Scientist: The target is a BrnT family toxin from Spartobacteria: MKFEWDGSKESGNLLKHGVDFSSVPDAFGDPRRIFIRYPGMTAQETRWQLVGFDGNGILTVRFTLRRGWVRVIGAGYWRKQKQIYEKENQLHG

The starting antibody Fv, with its heavy chain (HC) and light chain (LC) each numbered sequentially, is: VH: QVQLVQSGAEVKKPGSSVKVSCKASGGTDSDYVTSWVRQAPGQGLEWMGGIASDDKTKNYAQKFQGRVTITADESTSTAYMELSSLRSEDTAVYYCARGSPYLAIGDDIWGQGTMVTVSS VL: DIQMTQSPSTLSASVGDRVTITCRASRDIFFFLAWYQQKPGKAPKLLIYLANTLQSGVPSRFSGSGSGTEFTLTISSLQPDDFATYYCQQDFSVYFFTFGGGTKVEIK

Here is the predicted structure of the unmutated complex.
């Protein structure tokens, strides 16, 4: 899996959410990871959230898929997505 | 554990319609997508369409567009699939299945299937 | 609609054989693919999702691989319980879940 992002988006994300994108690959490697589809997504327009443990916490990654690459557009440690991750993984035990 | 129970077998004439129900029981309050999948005798699985429980967003396979209507009633935890203008090639077992509107985890819960026979 | 093509349509094998089933998508679906097993008269059973993640309770002899447009299901050592029909399904788009044509695994 290859990852890409704009440096300006990473800098903006760090300023706004306190998170850079360096741990994104670790979150994608979480065997308990979940993928959340954005509302209104179709086969032609794919926007996703990945929720996975990155070694520091349960990271949410907003991304698109382009030409076989994961294009990261945002990331943060967000309560709602963390709760979904915990619920799905606790029920699977 | 969620269980899906479908309505009973039906015999229909060509040109008529059929409406199959799929009732969920024993579940949690999680959001879900109900999919409808059919299987003609000796043939493979064919996805027909699906409906999300929360906002009622629907999609239909192109082959069935215009003939299939999928609905859901939250108060009874029941989804419905209606297929109109029936032909003999619509003879099949019709399954409902549940997956997540959000999570890419496949369809892990299936109904028992409903045999619909279209004959004159 | 995303078209899913399975090969072979029928496969003859003996207990203990390594079995490989291929599924192709008409467009890049990345890793959003599920595998199902179906026995006559029964509803399908989910085996694998996200191309390679085993569903709970599925024996470890089942494995999945692939991404993009080509995917494989492998049974490392075929058991008597594994004679069944196997289906792939794309899980790329919300409420838009097309199936492959199926692969029947028969006793040789």
């Amino acid at each position: 899996m290859k990852f890409e992002w704009d440096g300006s988006k990473e800098s903006g994300n760090l300023l706004k959410h306190g998170v850079d994108f360096s741990s994104v690959p670790d979150a994608f490697g979480d065997p308990r990871r979940i993928f959340i589809r954005y509302p209104g997504m179709t086969a032609q327009e794919t926007r996703w959230q990945l929720v996975g443990f990155d070694g520091n916490g349960i990271l949410t990654v907003r991304f698109t898929l382009r030409r076989g690459w994961v294009r990261v557009i945002g990331a943060g440690y967000w309560r709602k997505q963390k709760q979904i991750y915990e619920k799905e993984n606790q029920l699977h035990g | 554990q969620v269980q899906l129970v479908q309505s009973g077998a039906e015999v229909k004439k060509p040109g008529s319609s059929v409406k199959v129900s799929c009732k969920a029981s024993g579940g949690t309050d999680s959001d879900y997508v109900t999919s409808w999948v059919r299987q003609a005798p000796g043939q493979g699985l064919e996805w027909m369409g699906g409906i999300a429980s929360d906002d009622k967003t629907k999609n239909y396979a192109q082959k069935f567009q215009g003939r299939v209507t999928i609905t859901a009633d939250e108060s009874t935890s029941t989804a419905y699939m209606e297929l109109s203008s029936l032909r003999s090639e619509d003879t099949a077992v019709y399954y409902c299945a549940r997956g997540s509107p959000y999570l890419a985890i496949g369809d892990d819960i299936w109904g028992q299937g409903t045999m619909v026979t279209v004959s004159s | 609609d995303i078209q899913m093509t399975q090969s072979p349509s029928t496969l003859s094998a003996s207990v203990g054989d390594r079995v490989t089933i291929t599924c192709r998508a008409s467009r890049d679906i990345f890793f959003f693919l599920a595998w199902y097993q179906q026995k006559p008269g029964k509803a399908p059973k989910l085996l694998i999702y996200l191309a390679n993640t085993l569903q709970s309770g599925v024996p470890s002899r089942f494995s999945g691989s692939g991404s993009g447009t080509e995917f494989t299901l492998t049974i490392s050592s075929l058991q008597p319980d594994d004679f069944a029909t196997y289906y792939c399904q794309q899980d790329f788009s919300v409420y838009f879940f097309t199936f492959g044509g199926g692969t029947k695994v028969e006793i040789k």

Colleague: Every structure and outcome here is a computer prediction, with nothing measured in a lab.

Scientist: LC Phe31 rests against target Met1 and Phe35. If I introduce LC F31I, does predicted binding go down?

Colleague: No, it goes up, and this becomes the reference. Ile31 keeps only target Phe35, but LC Phe30 trades target Gly68 for Met1, Phe35 and Val70. The smaller side chain probably lets its neighbor settle into that hydrophobic patch.

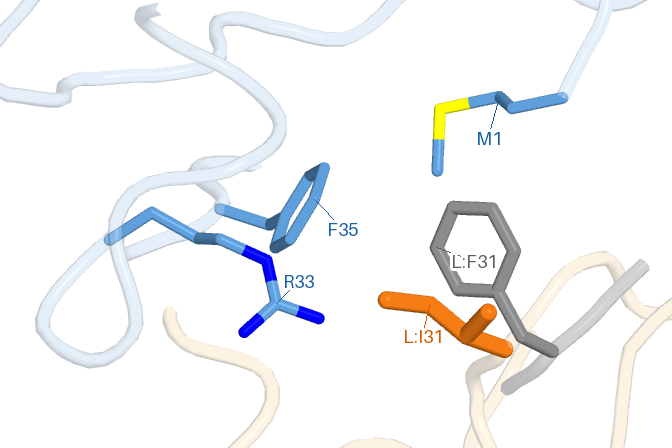
LC F31I near target Met1, Arg33 and Phe35, with the old side chain gray, the new one orange and the target's residues blue. In every panel, a dashed line is a polar contact in that particular model; the text follows the consensus of the predictions, so the two can differ.

Scientist: Tell me what HC S100T, HC Y102V and LC D91G together do to predicted affinity. Ser100 grazes target Arg37, Tyr102 contacts Ile36 and pairs backbones with Arg37, and Asp91 holds Arg37 by a salt bridge and a backbone hydrogen bond.

Colleague: They lower it. Thr100 makes no lasting contact, Val102 shifts to target Ile34, Ile84 and Glu88, and Gly91 just brushes Trp48. HC Ala104 also loses its backbone bond to target Phe35. Losing these polar anchors is a plausible cause, though no single mutation can be blamed.

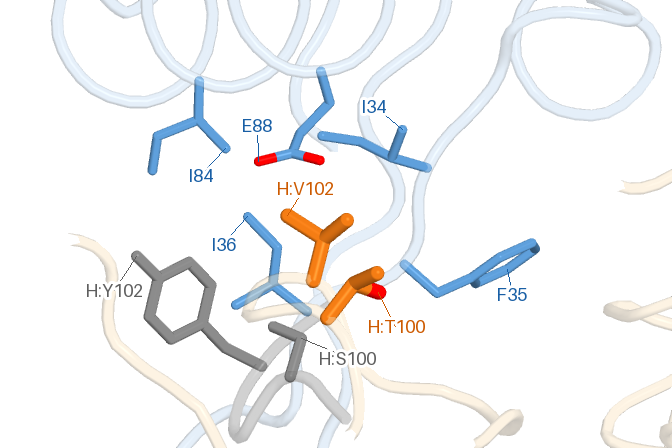
HC Y102V and S100T near target Ile34, Ile36, Ile84 and Glu88, with the old binder laid onto the new pose.

Scientist: LC Val94 touches target Arg37, while LC Tyr95 has no consistent partner. Is modelled binding lost with V94A plus Y95S?

Colleague: No, it's gained, and both enter the reference. Ala94 contacts target Arg37 and Met41, Ser95 meets Ala43, and LC Phe97 reaches Arg37. Trimming the pair may let this loop sit closer.

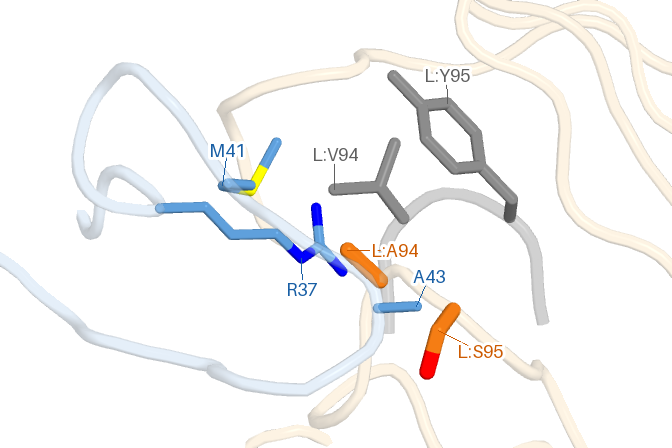
LC V94A and Y95S with target Arg37, Met41 and Ala43.

Scientist: LC Phe32 lies against target Phe35 and Trp48. Does the F32W variant lose predicted affinity?

Colleague: Yes, a great deal, so we keep Phe32. The model cannot place this variant reliably, leaving no contacts to read. Tryptophan may be too bulky for the space beside those rings.

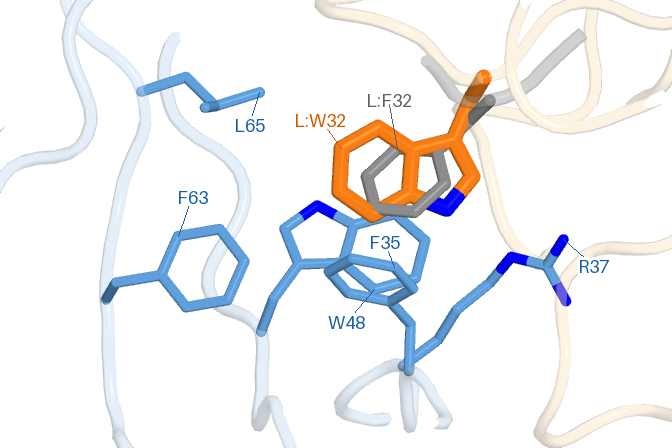
LC F32W with target Phe35, Arg37, Trp48, Phe63 and Leu65.

Scientist: LC Phe30 now touches target Met1, Phe28, Phe35, Phe63, Leu65 and Val70. Would ordering F30L give me a better binder?

Colleague: No, a worse one is predicted. Leu30 retains target Met1, Phe63 and Leu65 but lets go of the rest. Leucine is hydrophobic too, yet apparently cannot fill the patch as a ring does.

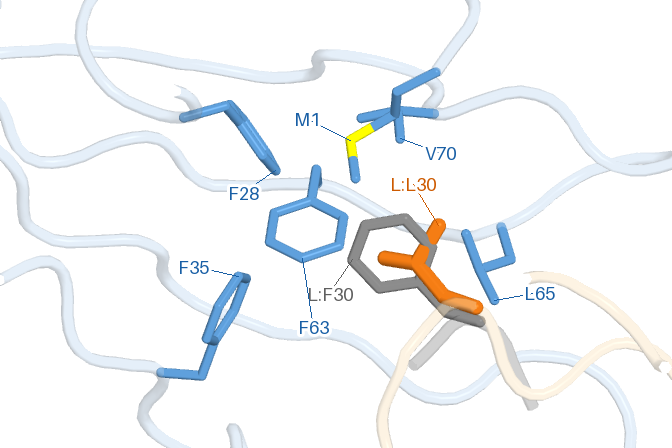
LC F30L among target Met1, Phe28, Phe35, Phe63, Leu65 and Val70.

Scientist: HC Leu103 contacts target Ile36 and Glu88 and hydrogen-bonds through backbone to Arg37. LC Ile31 touches target Phe35, and LC Phe97 touches Arg37. If I introduce HC L103E, LC I31E and LC F97L, does computed binding go down?

Colleague: Yes, it drops steeply, and the docking becomes uncertain. Putting carboxylates against hydrophobic residues, one also near target Glu88, is probably costly, but the mutations' effects can't be separated.

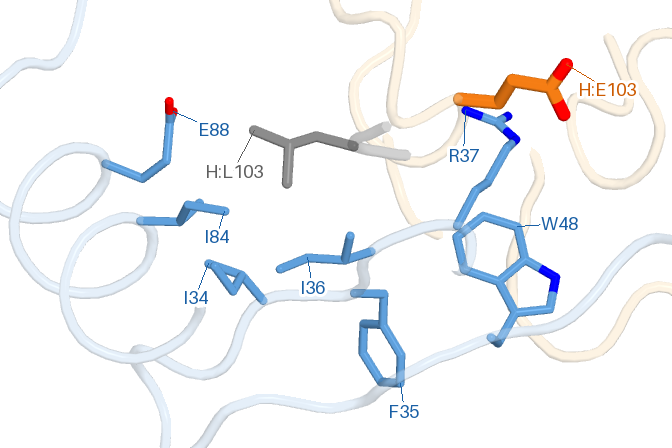
HC L103E near target Ile34, Ile36, Ile84 and Glu88, with the variant laid onto the earlier design's pose.

Scientist: LC Ser93 only skims target Thr46. Tell me what S93G does to expected affinity.

Colleague: It lowers it. Gly93 gains a backbone hydrogen bond to target Arg37, and HC Tyr102 picks up Ile36. However, LC Asp91 loses its salt bridge, and HC Ala104 its backbone bond to target Phe35. Glycine's flexibility may unsettle the loop that positions Asp91.

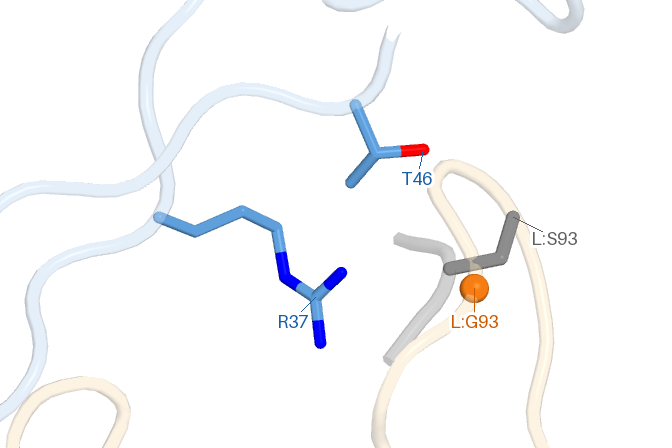
LC S93G with target Arg37 and Thr46.

Scientist: Is predicted binding lost with LC F30M, D91E and F92L? Phe30 fills its hydrophobic patch, Asp91 pairs with target Arg37, and Phe92 touches target Thr46, Trp48 and Leu65.

Colleague: Yes, it declines sharply, and no dependable complex emerges. Removing both rings while lengthening the acid may disturb packing and salt-bridge geometry at once.

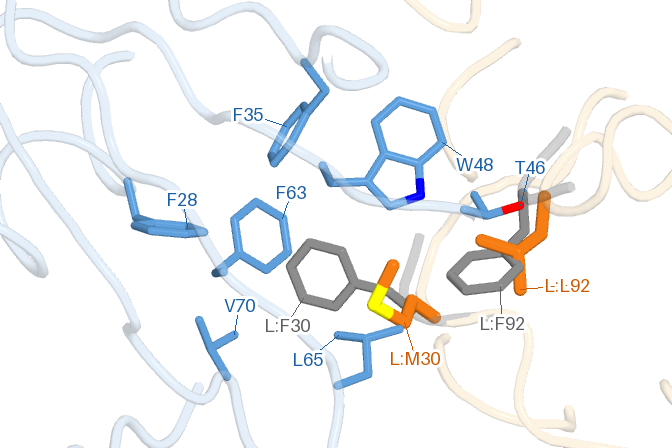
LC F30M and F92L near target Phe35, Trp48, Phe63 and Leu65, with the variant laid onto the earlier design's pose.

Scientist: LC Asp28 lightly touches target Leu65 and Gly68, and LC Phe32 still meets Phe35 and Trp48. Does the D28E, F32T variant lose modelled affinity?

Colleague: Yes, affinity is predicted to fall. Glu28 has no stable contact, and Thr32 keeps only target Trp48. LC Phe30 also loses target Val70, and LC Phe97 loses Arg37. Threonine may underfill the site, though Glu28 could contribute.

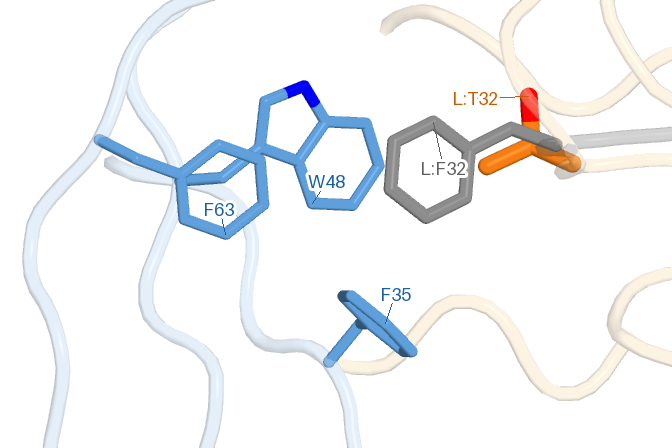
LC F32T with target Phe35, Trp48 and Phe63.

Scientist: HC Ala104 pairs backbones with target Phe35 and touches Trp48. Would ordering A104V give me a better binder?

Colleague: Yes, a much better one by prediction, and it becomes the reference. Val104 keeps the backbone bond and nestles against target Phe35 and Arg37 in place of Trp48. LC Thr53 gains a hydrogen bond to target Arg33, and LC Phe92 a backbone bond to Arg37, although Phe92 leaves Leu65 and LC Phe97 leaves Arg37. Valine favors extended backbones, so it may steady the pairing with the target's strand while filling more space.

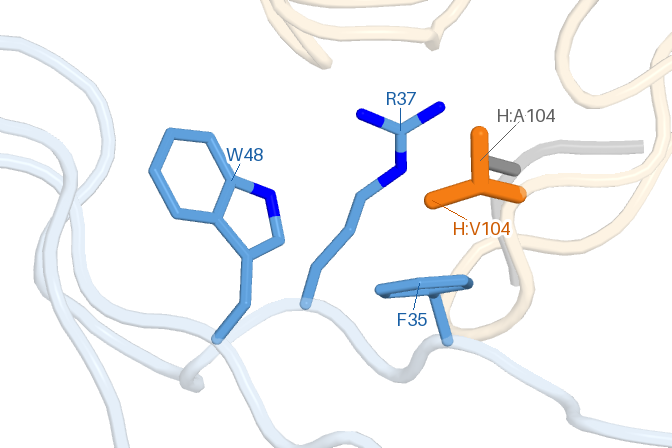
HC A104V with target Phe35, Arg37 and Trp48.

Scientist: LC Asp91 still has its salt bridge and backbone hydrogen bond to target Arg37. If I introduce D91Y, does predicted binding go down?

Colleague: Yes, it drops a long way. Tyr91 keeps the backbone bond, but a neutral side chain cannot form the salt bridge. With only this mutation made, the charge pair looks important, though added bulk may also hurt.

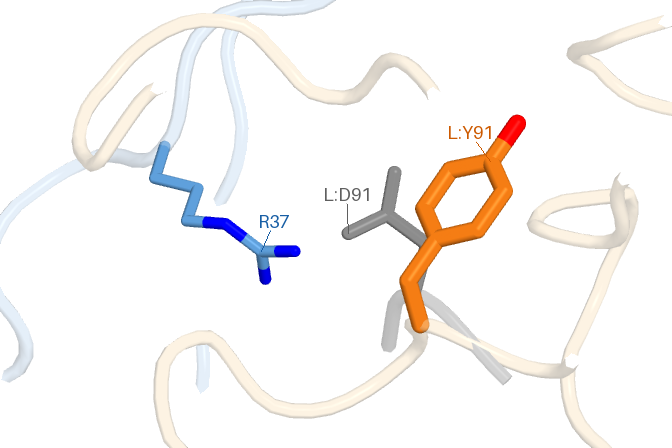
LC D91Y with target Arg37.

Scientist: Tell me what HC D107F, LC S93D and LC S95K do to computed affinity. Asp107 has no regular contact, Ser93 now grazes target Arg37, and Ser95 grazes Thr42.

Colleague: They raise it, and all join the reference. Phe107 still has no partner, Asp93 only brushes target Arg37, and Lys95 skims Met41, Ala43 and Gln44. Extra negative charge near the arginine might help, but these faint contacts don't explain the gain.

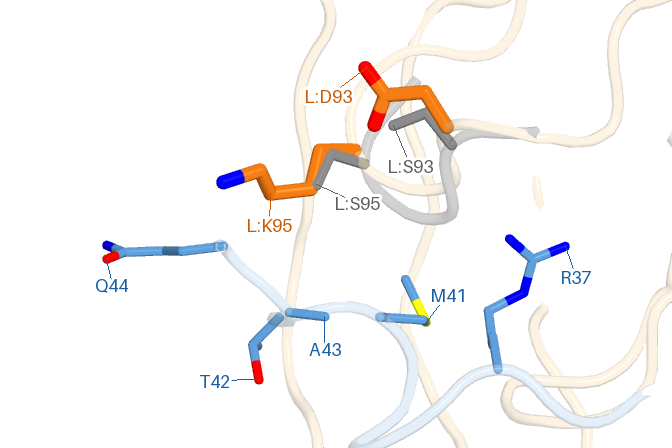
LC S95K and S93D with target Arg37, Met41, Thr42, Ala43 and Gln44.

Scientist: Is expected binding lost with LC F32Y, D91Y and K95Y? Phe32 meets target Phe35 and Trp48, Asp91 holds Arg37, and Lys95 has those light loop contacts.

Colleague: Yes, it declines severely, with no trustworthy placement on the target. D91Y already hurts alone, so this says little about the other tyrosines.

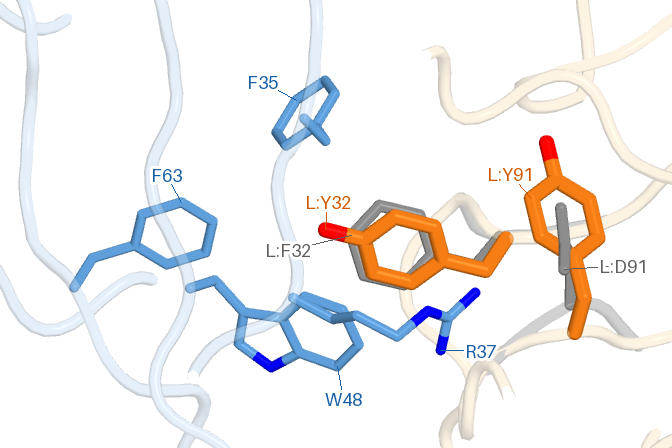
LC F32Y and D91Y near target Phe35, Arg37, Trp48 and Phe63, with the variant laid onto the earlier design's pose.

Scientist: HC Leu103 sits against target Ile36 and Glu88. Does the L103H variant lose predicted affinity?

Colleague: Yes, and the loss is large. His103 touches the same residues, so the contacts alone don't account for it. A flat, polar ring may suit the surface of target Ile36 less well than leucine.

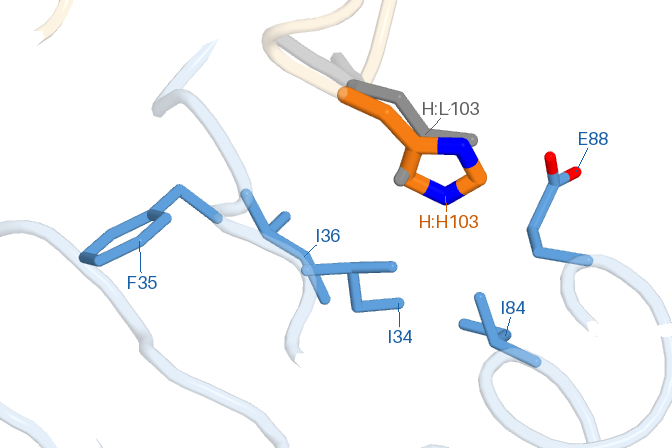
HC L103H with target Ile34, Phe35, Ile36, Ile84 and Glu88.

Scientist: LC Asp91 remains paired with target Arg37, now with LC Asp93 nearby. Would ordering D91Y alone on this reference give me a better binder?

Colleague: No, the prediction is a worse binder, though by less than before. Tyr91 again keeps only the backbone bond. HC Val104 gains target Ile36, while HC Ser30 loses a hydrogen bond to target Lys87. Asp93 evidently cannot fully stand in for Asp91.

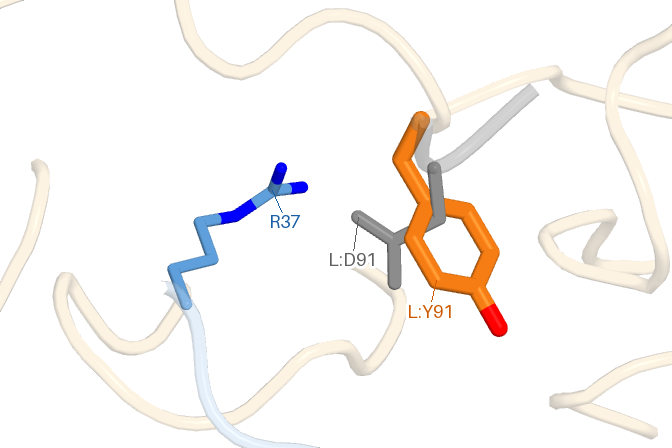
LC D91Y beside target Arg37.

Scientist: HC Val33 touches target Met41, and LC Tyr49, in the framework, has no persistent contact. If I introduce HC V33Y and LC Y49H, does modelled binding go down?

Colleague: No, it holds about steady, and the reference stays. Tyr33 still meets target Met41, and His49 remains without a partner. LC Phe97 gains target Met41 while LC Asn52 loses a hydrogen bond to Arg33, changes that may offset each other.

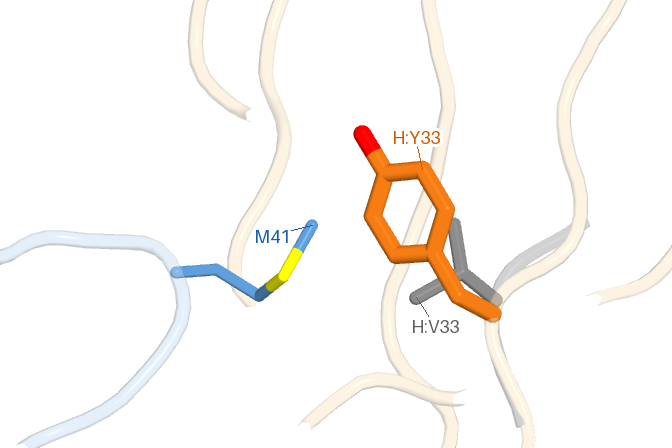
HC V33Y with target Met41.

Scientist: HC Tyr102 pairs backbones with target Arg37 and touches Gly40, while LC Ile31 touches target Phe35. Tell me what HC Y102K plus LC I31P does to predicted affinity.

Colleague: It lowers it. Lys102 keeps the backbone bond and moves to target Tyr38. Pro31 contacts target Met1 and Phe35, but LC Phe30 slips off Phe35, Phe63 and Val70 toward Gly68. Proline may bend the loop and unseat that ring, though the lysine could share the blame.

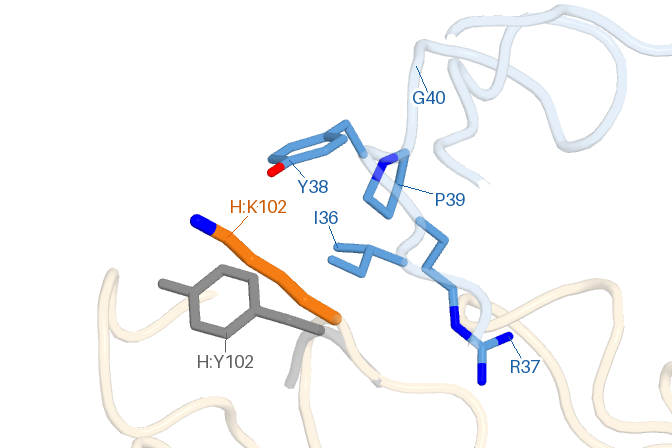
HC Y102K with target Ile36, Arg37, Tyr38, Pro39 and Gly40.

Scientist: Which design is best overall?

Colleague: The reference carrying HC A104V and D107F with LC F31I, S93D, V94A and Y95K. Its modelled interface is confident, and it is predicted to bind far better than the start: VH: QVQLVQSGAEVKKPGSSVKVSCKASGGTDSDYVTSWVRQAPGQGLEWMGGIASDDKTKNYAQKFQGRVTITADESTSTAYMELSSLRSEDTAVYYCARGSPYLVIGFDIWGQGTMVTVSS VL: DIQMTQSPSTLSASVGDRVTITCRASRDIFIFLAWYQQKPGKAPKLLIYLANTLQSGVPSRFSGSGSGTEFTLTISSLQPDDFATYYCQQDFDAKFFTFGGGTKVEIK

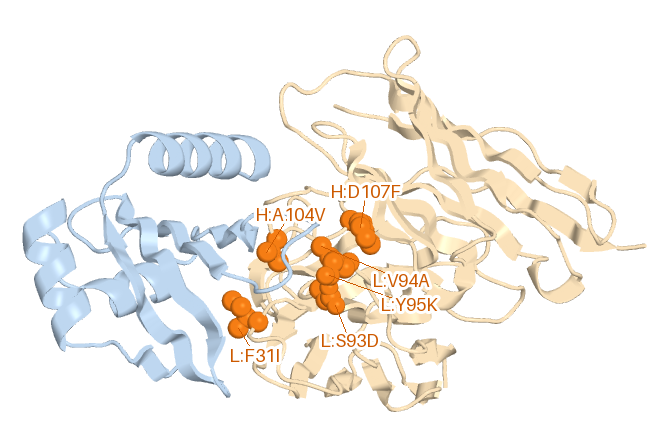
The whole final complex, with the target pale blue, the binder pale orange and side chains that differ from the start as orange spheres.

Scientist: What does this target want from a binder?

Colleague: The predictions favor a grip on its strand from Phe35 to Arg37. HC Tyr102 and Val104 pair backbones with it, and valine clearly beats alanine at 104. HC Leu103 supplies an aliphatic side chain against target Ile36, and LC Asp91 a negative charge for target Arg37.

Alongside, they favor phenylalanine at LC 30 for the patch around target Phe28, Phe63 and Val70, and at LC 32 against target Phe35 and Trp48, with LC Phe92 also meeting Trp48. Isoleucine at LC 31 seems to leave Phe30 room, and alanine fits at LC 94, although it was only tried with another mutation.

They argue against removing the LC 91 charge, shrinking LC 30, enlarging LC 32, or putting glycine at LC 93 or histidine at HC 103. Acids facing the hydrophobic surface and proline at LC 31 also look unfavorable, though that evidence comes only from combined mutations.